# Substitutions in a minibinder against a bacterial anti-sigma factor antagonist

The starting design was an 85-residue minibinder that rested its loops, first strand and first helix on a largely helical face of a bacterial anti-sigma factor antagonist. All structures and binding changes described here were computed, not measured.

Target: MGIETNAKDGILTIRIRDQRMVDEALLEQLERDVTAMLDKSTEERVILDFESVQFMSSSMLGKLVKIHKQCQGFKVKLKLSGVSPEIREVFKITRLDKLFDLEKDEAAARKAFLKRGIFG

Starting design: MELRPALLYYIIENGKLSLGIVRPKDLSEEEVAEIGLEMFRVIKKHPNVFGPDPNPDPDDPNYIEVPVSEDDSDETVLAKFLAAQ

Predicted starting complex, target first:
């Protein structure tokens, strides 16, 4: 299993455990695992955490677009956390930085979700 | 207004390097070529962060693929992306 999950305070955190997101079989399994968690979970706020991810292929970017569409279909608010500055540069070139809410780390993403709930 | 990412593909096959782009509909040919050049630069600048796709299959009618060499100049890369469109 290439992910770890934790549900707390109405937020599901999905942590990617793999450091190198390049192998096709790994990417396919990740997409299936995340989709299964989204379908199974009742949480409407999700953090996908990249803290361990150091290297990825462009195919991973396509998987992220598919995951985004799944979140929209399930009415899930998605935040990405822990994306390295170097990988963020790739997100900017591909315009993925406009598609996703990128937070510094899991704690910041969690705080952002809870701040909205507190004030709203 | 639906935002479409410029999905980029870094491909190595039989020792030959190619860059692929799924072109966003809202960008001109020149803007797409500049994105292709920026990807070429990022791959060279950050070889330990972003790697080649082992089995790319971008089933999209807006996909273009451009063979490049590590030694290509910026002008050559731009010209290749413009010609592919």
């Amino acid at each position: 299993m290439g992910i770890e999950t934790n549900a707390k305070d109405g937020i599901l955190t999905i942590r990617i455990r793999d450091q190198r997101m390049v192998d096709e079989a790994l990417l396919e399994q990740l997409e299936r695992d995340v989709t299964a968690m989204l379908d199974k979970s009742t949480e409407e706020r999700v953090i996908l955490d990249f803290e361990s991810v150091q290297f990825m292929s462009s195919s991973m970017l396509g998987k992220l677009v598919k995951i985004h569409k799944q979140c929209q279909g399930f009415k899930v608010k998605l935040k990405l956390s822990g994306v390295s500055p170097e990988i963020r540069e790739v997100f900017k070139i591909t315009r993925l930085d406009k598609l996703f809410d990128l937070e510094k780390d899991e704690a910041a993403a969690r705080k952002a979700f809870l701040k909205r709930g507190i004030f709203g | 207004m639906e935002l479409r990412p410029a999905l980029l593909y870094y491909i190595i096959e039989n020792g030959k390097l190619s860059l692929g782009i799924v072109r966003p509909k809202d960008l001109s040919e020149e803007e797409v070529a500049e994105i292709g050049l920026e990807m070429f630069r990022v791959i060279k600048k950050h070889p330990n962060v972003f790697g080649p796709d082992p089995n790319p299959d971008p089933d999209d009618p807006n996909y273009i693929e451009v063979p490049v060499s590590e030694d290509d100049s910026d002008e050559t890369v731009l010209a290749k992306f413009l010609a592919a469109q």

The binder's N-terminal segment lay across target Leu61, Gly62, Thr94, Leu96 and Lys98, and its first helix met target Glu89 and Ile93. In a later loop, binder Val49 and Gly51 formed backbone hydrogen bonds with target Met56. Each variant was built from, and compared with, the current lead, initially the starting design.

## The Phe50 loop and its surroundings

In Leu7→Gln + Asp53→Pro, the original leucine had rested on target Leu61 and Gly62, and the aspartate had hydrogen-bonded to target Ser58 and Ser59. Computationally, this variant bound far less favorably than the current lead. No reliable pose emerged. Proline cannot reproduce those hydrogen bonds, and glutamine may suit a nonpolar patch poorly.

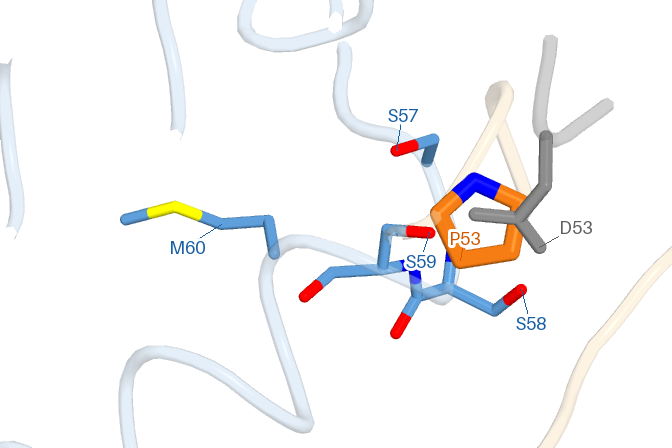
Asp53→Pro, laid onto the earlier pose near target Ser58 and Ser59, with the old side chain gray, the new one orange and target residues blue. In every panel, a dashed line is a polar contact in that particular model; a bond that most other predictions lack is treated as absent in the text.

Leu8→Glu + Phe50→Met changed a strand residue touching target Ser58 and Thr94, and a ring lying against target Met56, Ser57, Ser58, Leu61 and Val90. The predicted grip loosened sharply. The binder could not be placed with confidence; a charge near nonpolar surface, or altered loop packing, could have been responsible.

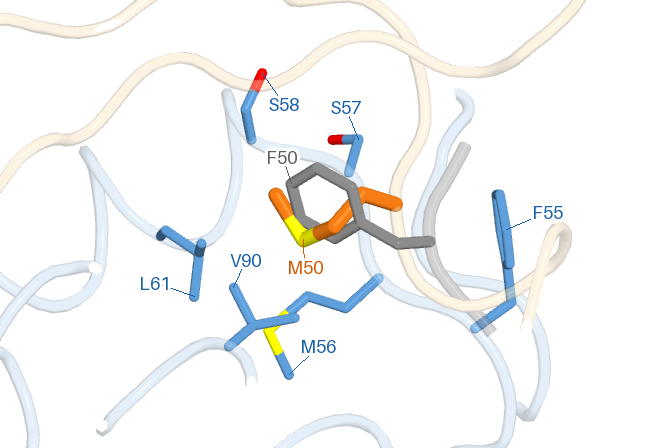
Phe50→Met beside target Met56, Leu61 and Val90.

Leu3→Asp + Asn48→Asp altered two loops, where the leucine had touched target Lys98 and the asparagine had grazed target Gln54 and Phe55. For this binder, the pair was modelled as roughly binding-neutral. Asp3 formed salt bridges with target Arg95 and Lys98, whose benefit may have been offset by the cost of stripping water from the charges.

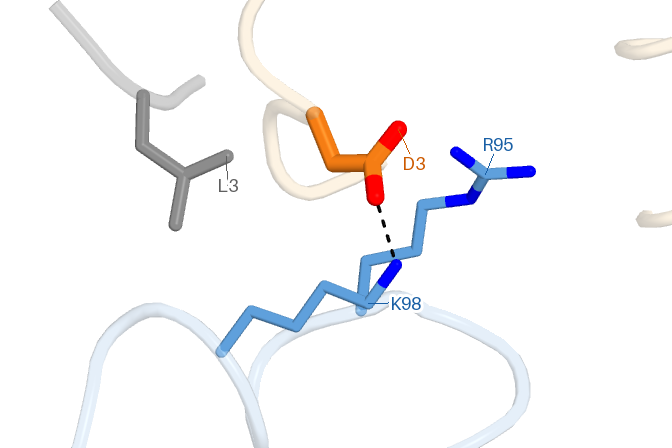
Leu3→Asp near target Arg95 and Lys98, with the old binder laid onto the new pose.

Tyr10→Lys + Phe50→Leu replaced a strand tyrosine that skimmed target Ser58, together with the broadly packed loop ring. The computed verdict was essentially unchanged binding. Leu50 retained only target Ser58 and Val90, but binder Asn48 and Val49 gained packing against target Phe55 and Val90, respectively, perhaps compensating.

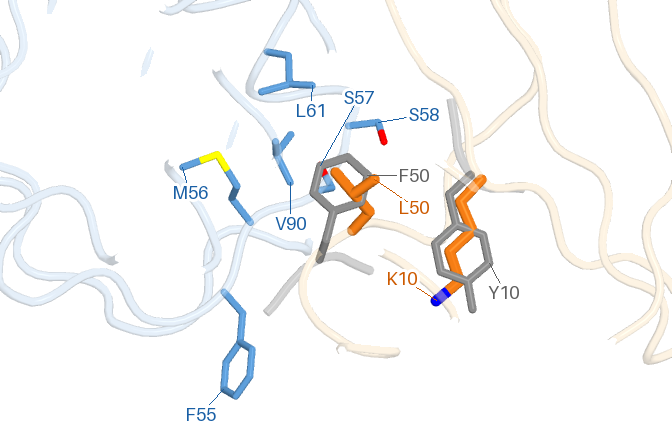
Tyr10→Lys + Phe50→Leu around target Ser58, Leu61 and Val90.

## The target surface from Glu89 to Lys98

In Pro24→Ile + Val42→Lys, the loop proline had brushed target Arg95, and the helix valine had sat against target Glu89 and Ile93. The pair was predicted to be detrimental to binding. Without a dependable pose the cause was unclear, though lysine may have been too polar beside target Ile93.

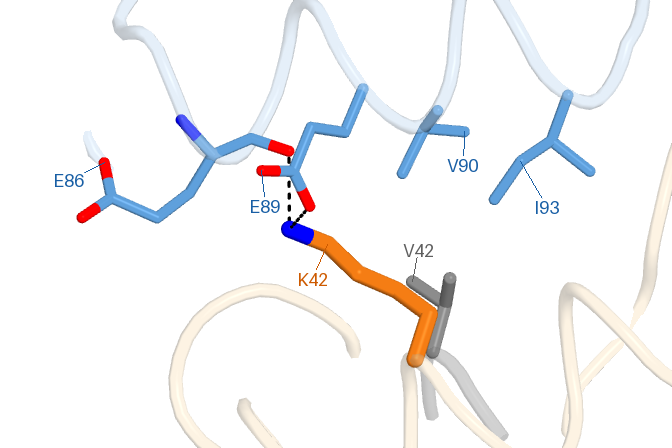
Val42→Lys near target Glu89, Val90 and Ile93.

Leu3→Val + Arg4→Glu changed N-terminal loop residues that had touched target Lys98 and, faintly, Arg95. Versus the current lead, this variant was predicted to bind far better, and both substitutions were carried forward. Val3 reached target Arg95 as well as Lys98, while Glu4 remained peripheral. Reversing a positive charge beside this basic patch plausibly relieved repulsion, although the two effects were not separated.

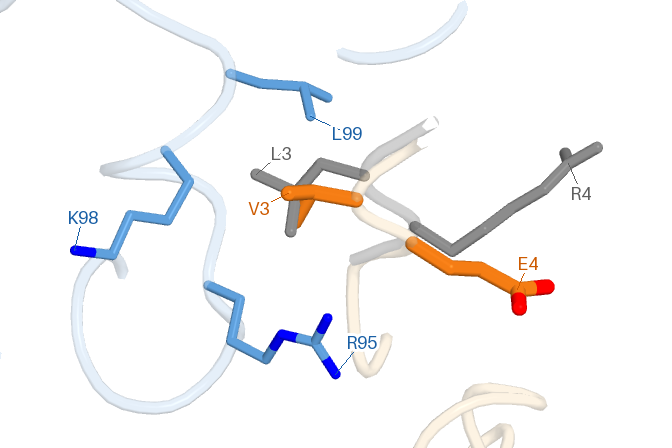
Leu3→Val + Arg4→Glu beside target Arg95, Lys98 and Leu99.

## Contacts around target Met56 and Ser58

Val42→Ala + Phe50→Tyr trimmed the helix residue facing target Glu89 and Ile93 and added a hydroxyl to the ring beside target Leu61. In the model, the variant bound less favorably than the current lead. Tyr50 kept the ring's contacts and hydrogen-bonded to the backbone of target Ser58, but Ala42 scarcely reached its partners. Lost helix packing may have outweighed the new bond.

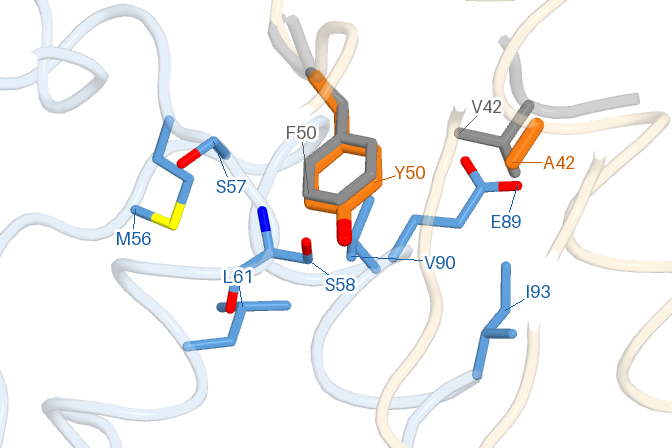
Val42→Ala + Phe50→Tyr with target Ser58, Leu61, Glu89 and Ile93.

Ala6→Ser + Gly51→Leu enlarged two loop residues whose backbones paired with target Thr94 and Met56, respectively. The modelled grip loosened. Both bonds survived, Ser6 packed against target Thr94, and Leu51 reached target Val22 and Phe55. The contacts did not explain the loss; the loop may prefer a backbone shape that glycine adopts more easily.

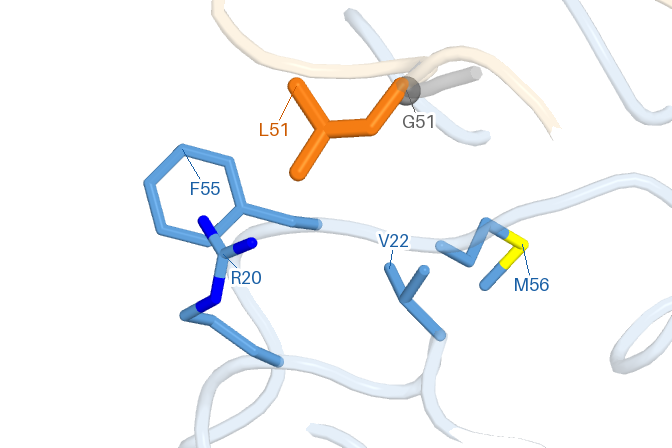
Gly51→Leu near target Val22, Phe55 and Met56.

Tyr9→Asp + Pro54→Val replaced a strand residue at the edge of target Ser58 and a loop residue grazing target Val22 and Ser57. The pair hindered predicted binding. Val54 made no lasting contact, although binder Asp53 gained hydrogen bonds to target Ser57 and Ser58. A less stable strand or a more flexible loop might account for the result.

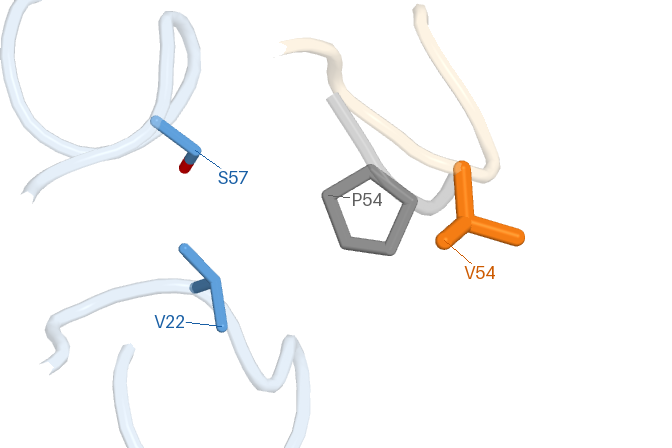
Pro54→Val beside target Val22 and Ser57.

In Leu8→Tyr + Asp26→Tyr, the strand leucine had lain against target Ile93 and Thr94, and the loop aspartate had formed a salt bridge with target Arg95. The model's verdict was reduced binding. Tyr8 gained packing with target Ser58, Leu61 and Val90 but left Ile93, and Tyr26 found no steady partner. The added packing may not have repaid the lost salt bridge.

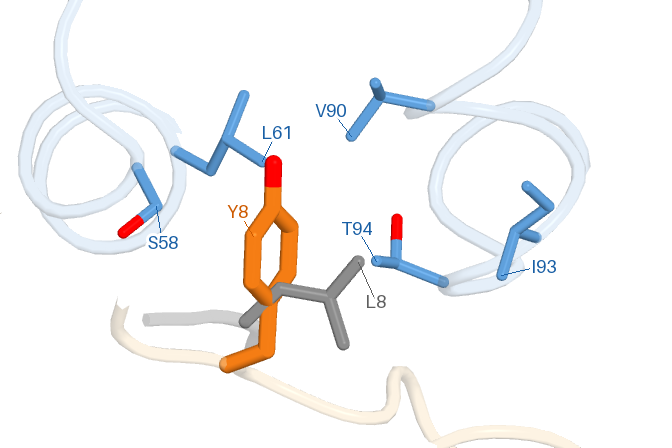
Leu8→Tyr among target Ser58, Leu61, Val90, Ile93 and Thr94.

## The binder's first helix and the surrounding loops

Glu38→Lys + Val42→Phe changed two helix residues resting on target Ile93, the valine also touching target Glu89. The pair was predicted to benefit binding, and this variant became the current lead. Phe42 spread across target Glu86, Glu89, Val90 and Ile93, Lys38 kept its predecessor's contact, and the backbone of binder Tyr10 gained a hydrogen bond to target Ser58. The ring probably covered this surface more fully, while lysine may have complemented the nearby target glutamates.

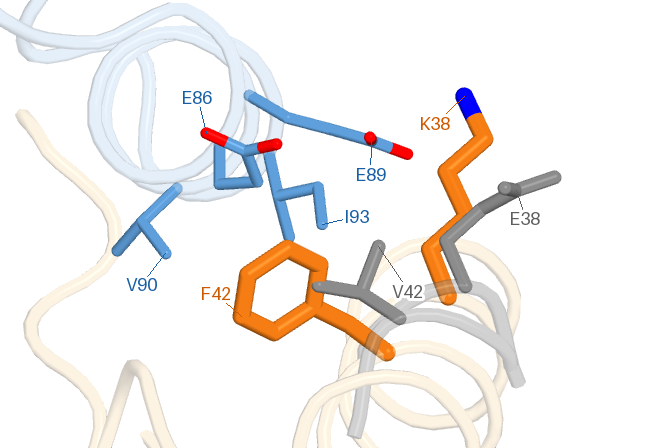
Glu38→Lys + Val42→Phe facing target Glu86, Glu89, Val90 and Ile93.

Tyr10→Pro + His46→Phe altered that newly bonded strand residue and a loop histidine lying against target Glu86. Versus the current lead, the variant was computed to bind worse. Phe46 kept the histidine's contact, but Pro10 lost the bond to target Ser58, and binder Glu2 lost its bonds to target His68 and Gln72. Proline, which lacks an amide hydrogen, may have distorted the strand.

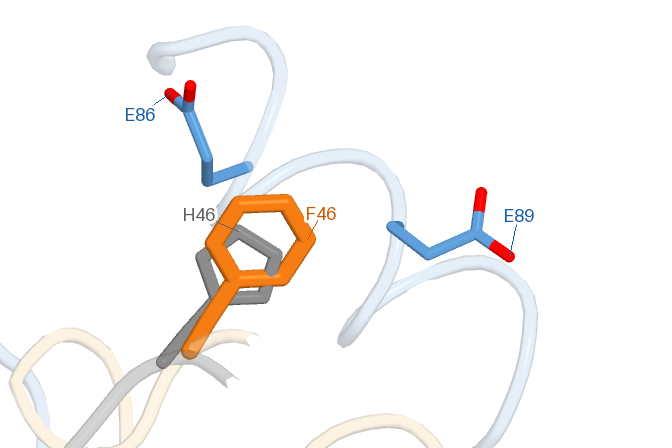
His46→Phe beside target Glu86 and Glu89.

Glu2→Gln + Phe42→Leu neutralized the loop glutamate bonded to target His68 and Gln72 and removed the helix ring spanning target Glu86 to Ile93. Computationally, this binder compared unfavorably with the current lead. Gln2 only grazed its partners, and Leu42 no longer reached target Glu86. Reduced coverage of the target helix was one plausible cause.

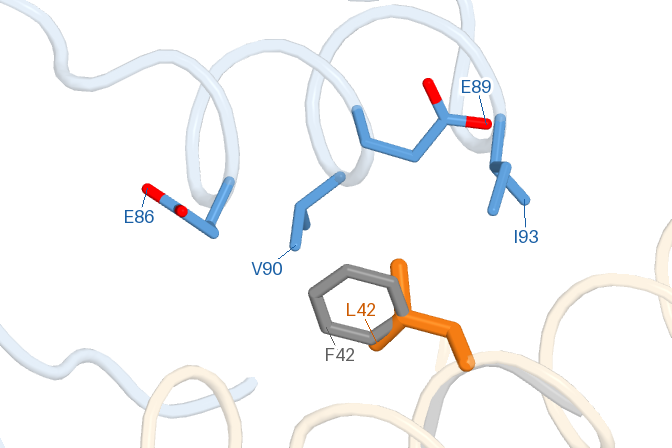
Phe42→Leu with target Glu86, Glu89, Val90 and Ile93.

Asn48→Tyr + Phe50→Val changed the loop residue skimming target Gln54 and Phe55, and the ring between target Met56 and Val90. The predicted hold on the target weakened. Tyr48 added no firm contact, and Val50 kept only target Ser58 and Val90. Leucine had been tolerated with those same partners, so valine's shorter, branched shape or the new tyrosine may have mattered.

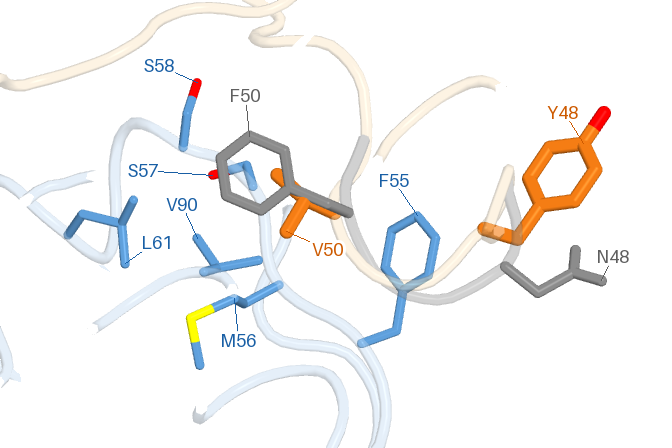
Asn48→Tyr + Phe50→Val near target Phe55, Ser58 and Val90.

Tyr10→Phe + Lys38→Glu removed a hydroxyl from the strand residue bonded to target Ser58 and restored the original charge beside target Ile93. In the model, the pair hindered binding. Phe10 lost the backbone bond, while Glu38 still touched target Ile93. The result was consistent with a preference for positive charge at binder position 38, without isolating it.

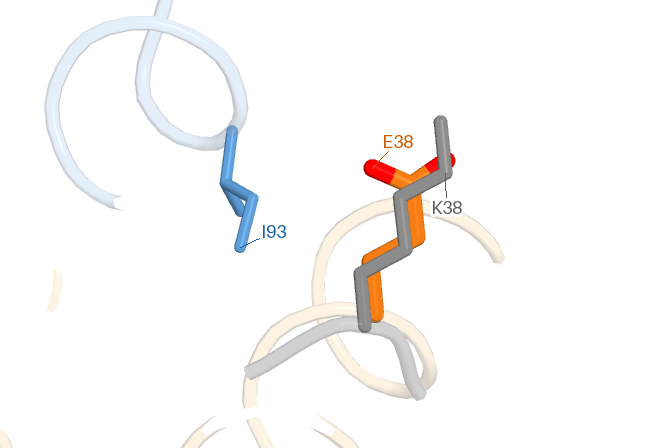
Lys38→Glu beside target Ile93.

## Contacts near target Arg95 and Glu86

Glu2→Ile + Glu4→Asp replaced the loop glutamate bonded to target His68 and Gln72 and shortened the one bordering target Arg95. The computed verdict was little change in binding, and the current lead was retained. Ile2 had no steady partner, while the Asp4 backbone hydrogen-bonded to target Arg95. Either the Glu2 bonds contributed little or the new bond made up for them.

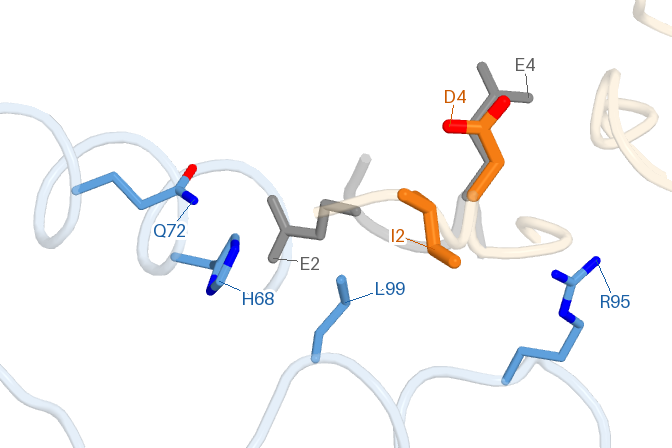
Glu2→Ile + Glu4→Asp with target His68, Gln72 and Arg95.

In Pro24→Asp + Asn48→Asp, the loop proline had packed against target Arg95, and the asparagine had brushed target Gln54 and Phe55. The pair was predicted to be detrimental to binding. Asp24 lost that packing and binder Glu2 lost its hydrogen bonds, although binder Glu31 gained a salt bridge to target Arg95. Asp48 stayed peripheral and had appeared in a neutral variant, making the proline's removal the likelier cause.

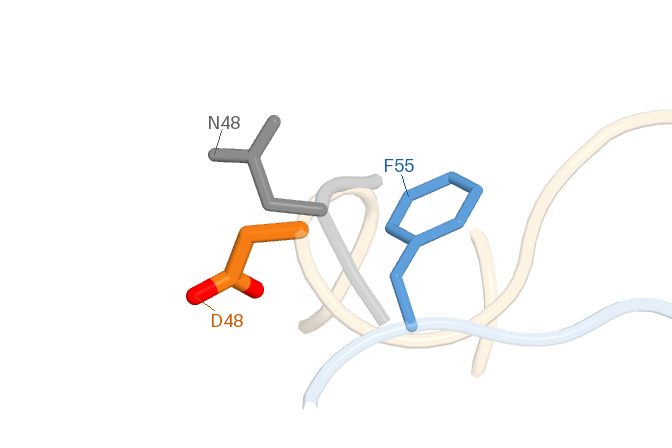
Asn48→Asp near target Phe55.

Met39→Phe + His46→Phe changed a helix methionine touching target Ile93 and the loop histidine against target Glu86. The variant was predicted to bind better than the current lead and replaced it. Phe46 stayed on target Glu86, Phe39 only skimmed target Ile93, and binder Pro54 gained packing with target Val22. These contacts offered little explanation; the rings may have steadied the binder's own helix and loop.

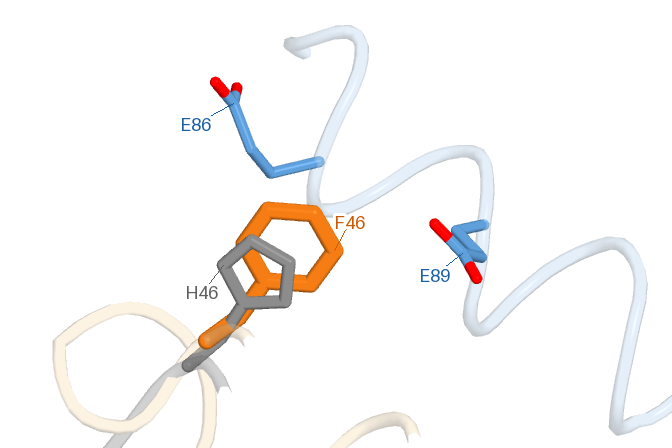
His46→Phe next to target Glu86 and Glu89.

Val3→Leu + Phe39→Met restored two starting residues, replacing the valine against target Arg95 and Lys98 and the ring near target Ile93. Computationally, this variant bound less favorably than the current lead. Leu3 lost target Arg95, Met39 remained marginal, and binder Leu8 lost its bond to target Ser58 and its packing with target Ile93. At least one replaced residue apparently helped, perhaps by seating the N-terminal segment.

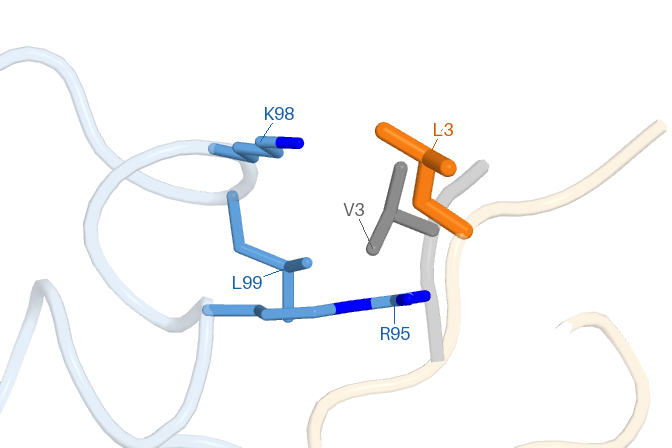
Val3→Leu beside target Arg95, Lys98 and Leu99.

## The whole interface

The best design carried Leu3→Val + Arg4→Glu + Glu38→Lys + Met39→Phe + Val42→Phe + His46→Phe. It was predicted to bind far better than the starting design, with a confidently modelled interface.

Final design: MEVEPALLYYIIENGKLSLGIVRPKDLSEEEVAEIGLKFFRFIKKFPNVFGPDPNPDPDDPNYIEVPVSEDDSDETVLAKFLAAQ

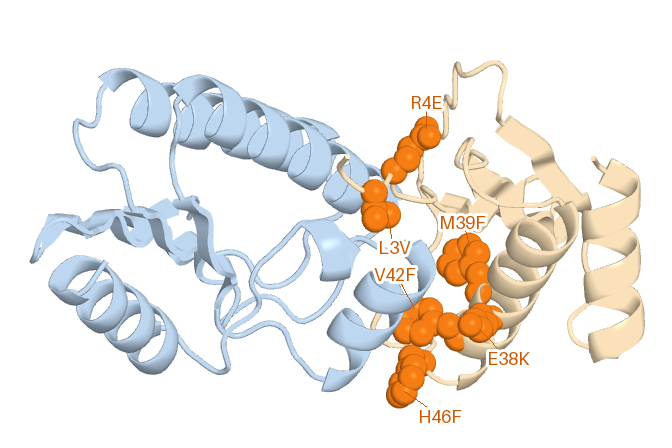
The final complex, with the target pale blue, the binder pale orange and side chains differing from the start as orange spheres.

Because substitutions came in pairs, preferences at single positions remained inferences. Near target Arg95 and Lys98, the predictions favored a compact nonpolar residue at binder position 3 and an acidic one at 4, with Pro24 and Asp26 retained. Along target Glu86 to Ile93, they favored a large aromatic side chain at binder position 42, accompanied by Lys38, Phe39 and Phe46.

The favored designs also kept the backbone bonds from binder Ala6 to target Thr94 and from binder Val49 and Gly51 to target Met56. Around these lay binder leucines at 7 and 8, a sizable nonpolar residue at 50, and Asp53 bonded to target Ser59. Predicted binding fell in variants with polar replacements at binder positions 7 or 8, proline at 10 or 53, bulk at 51, or a smaller or charged residue at 42. Additional contacts alone were a poor guide to what the predictions favored.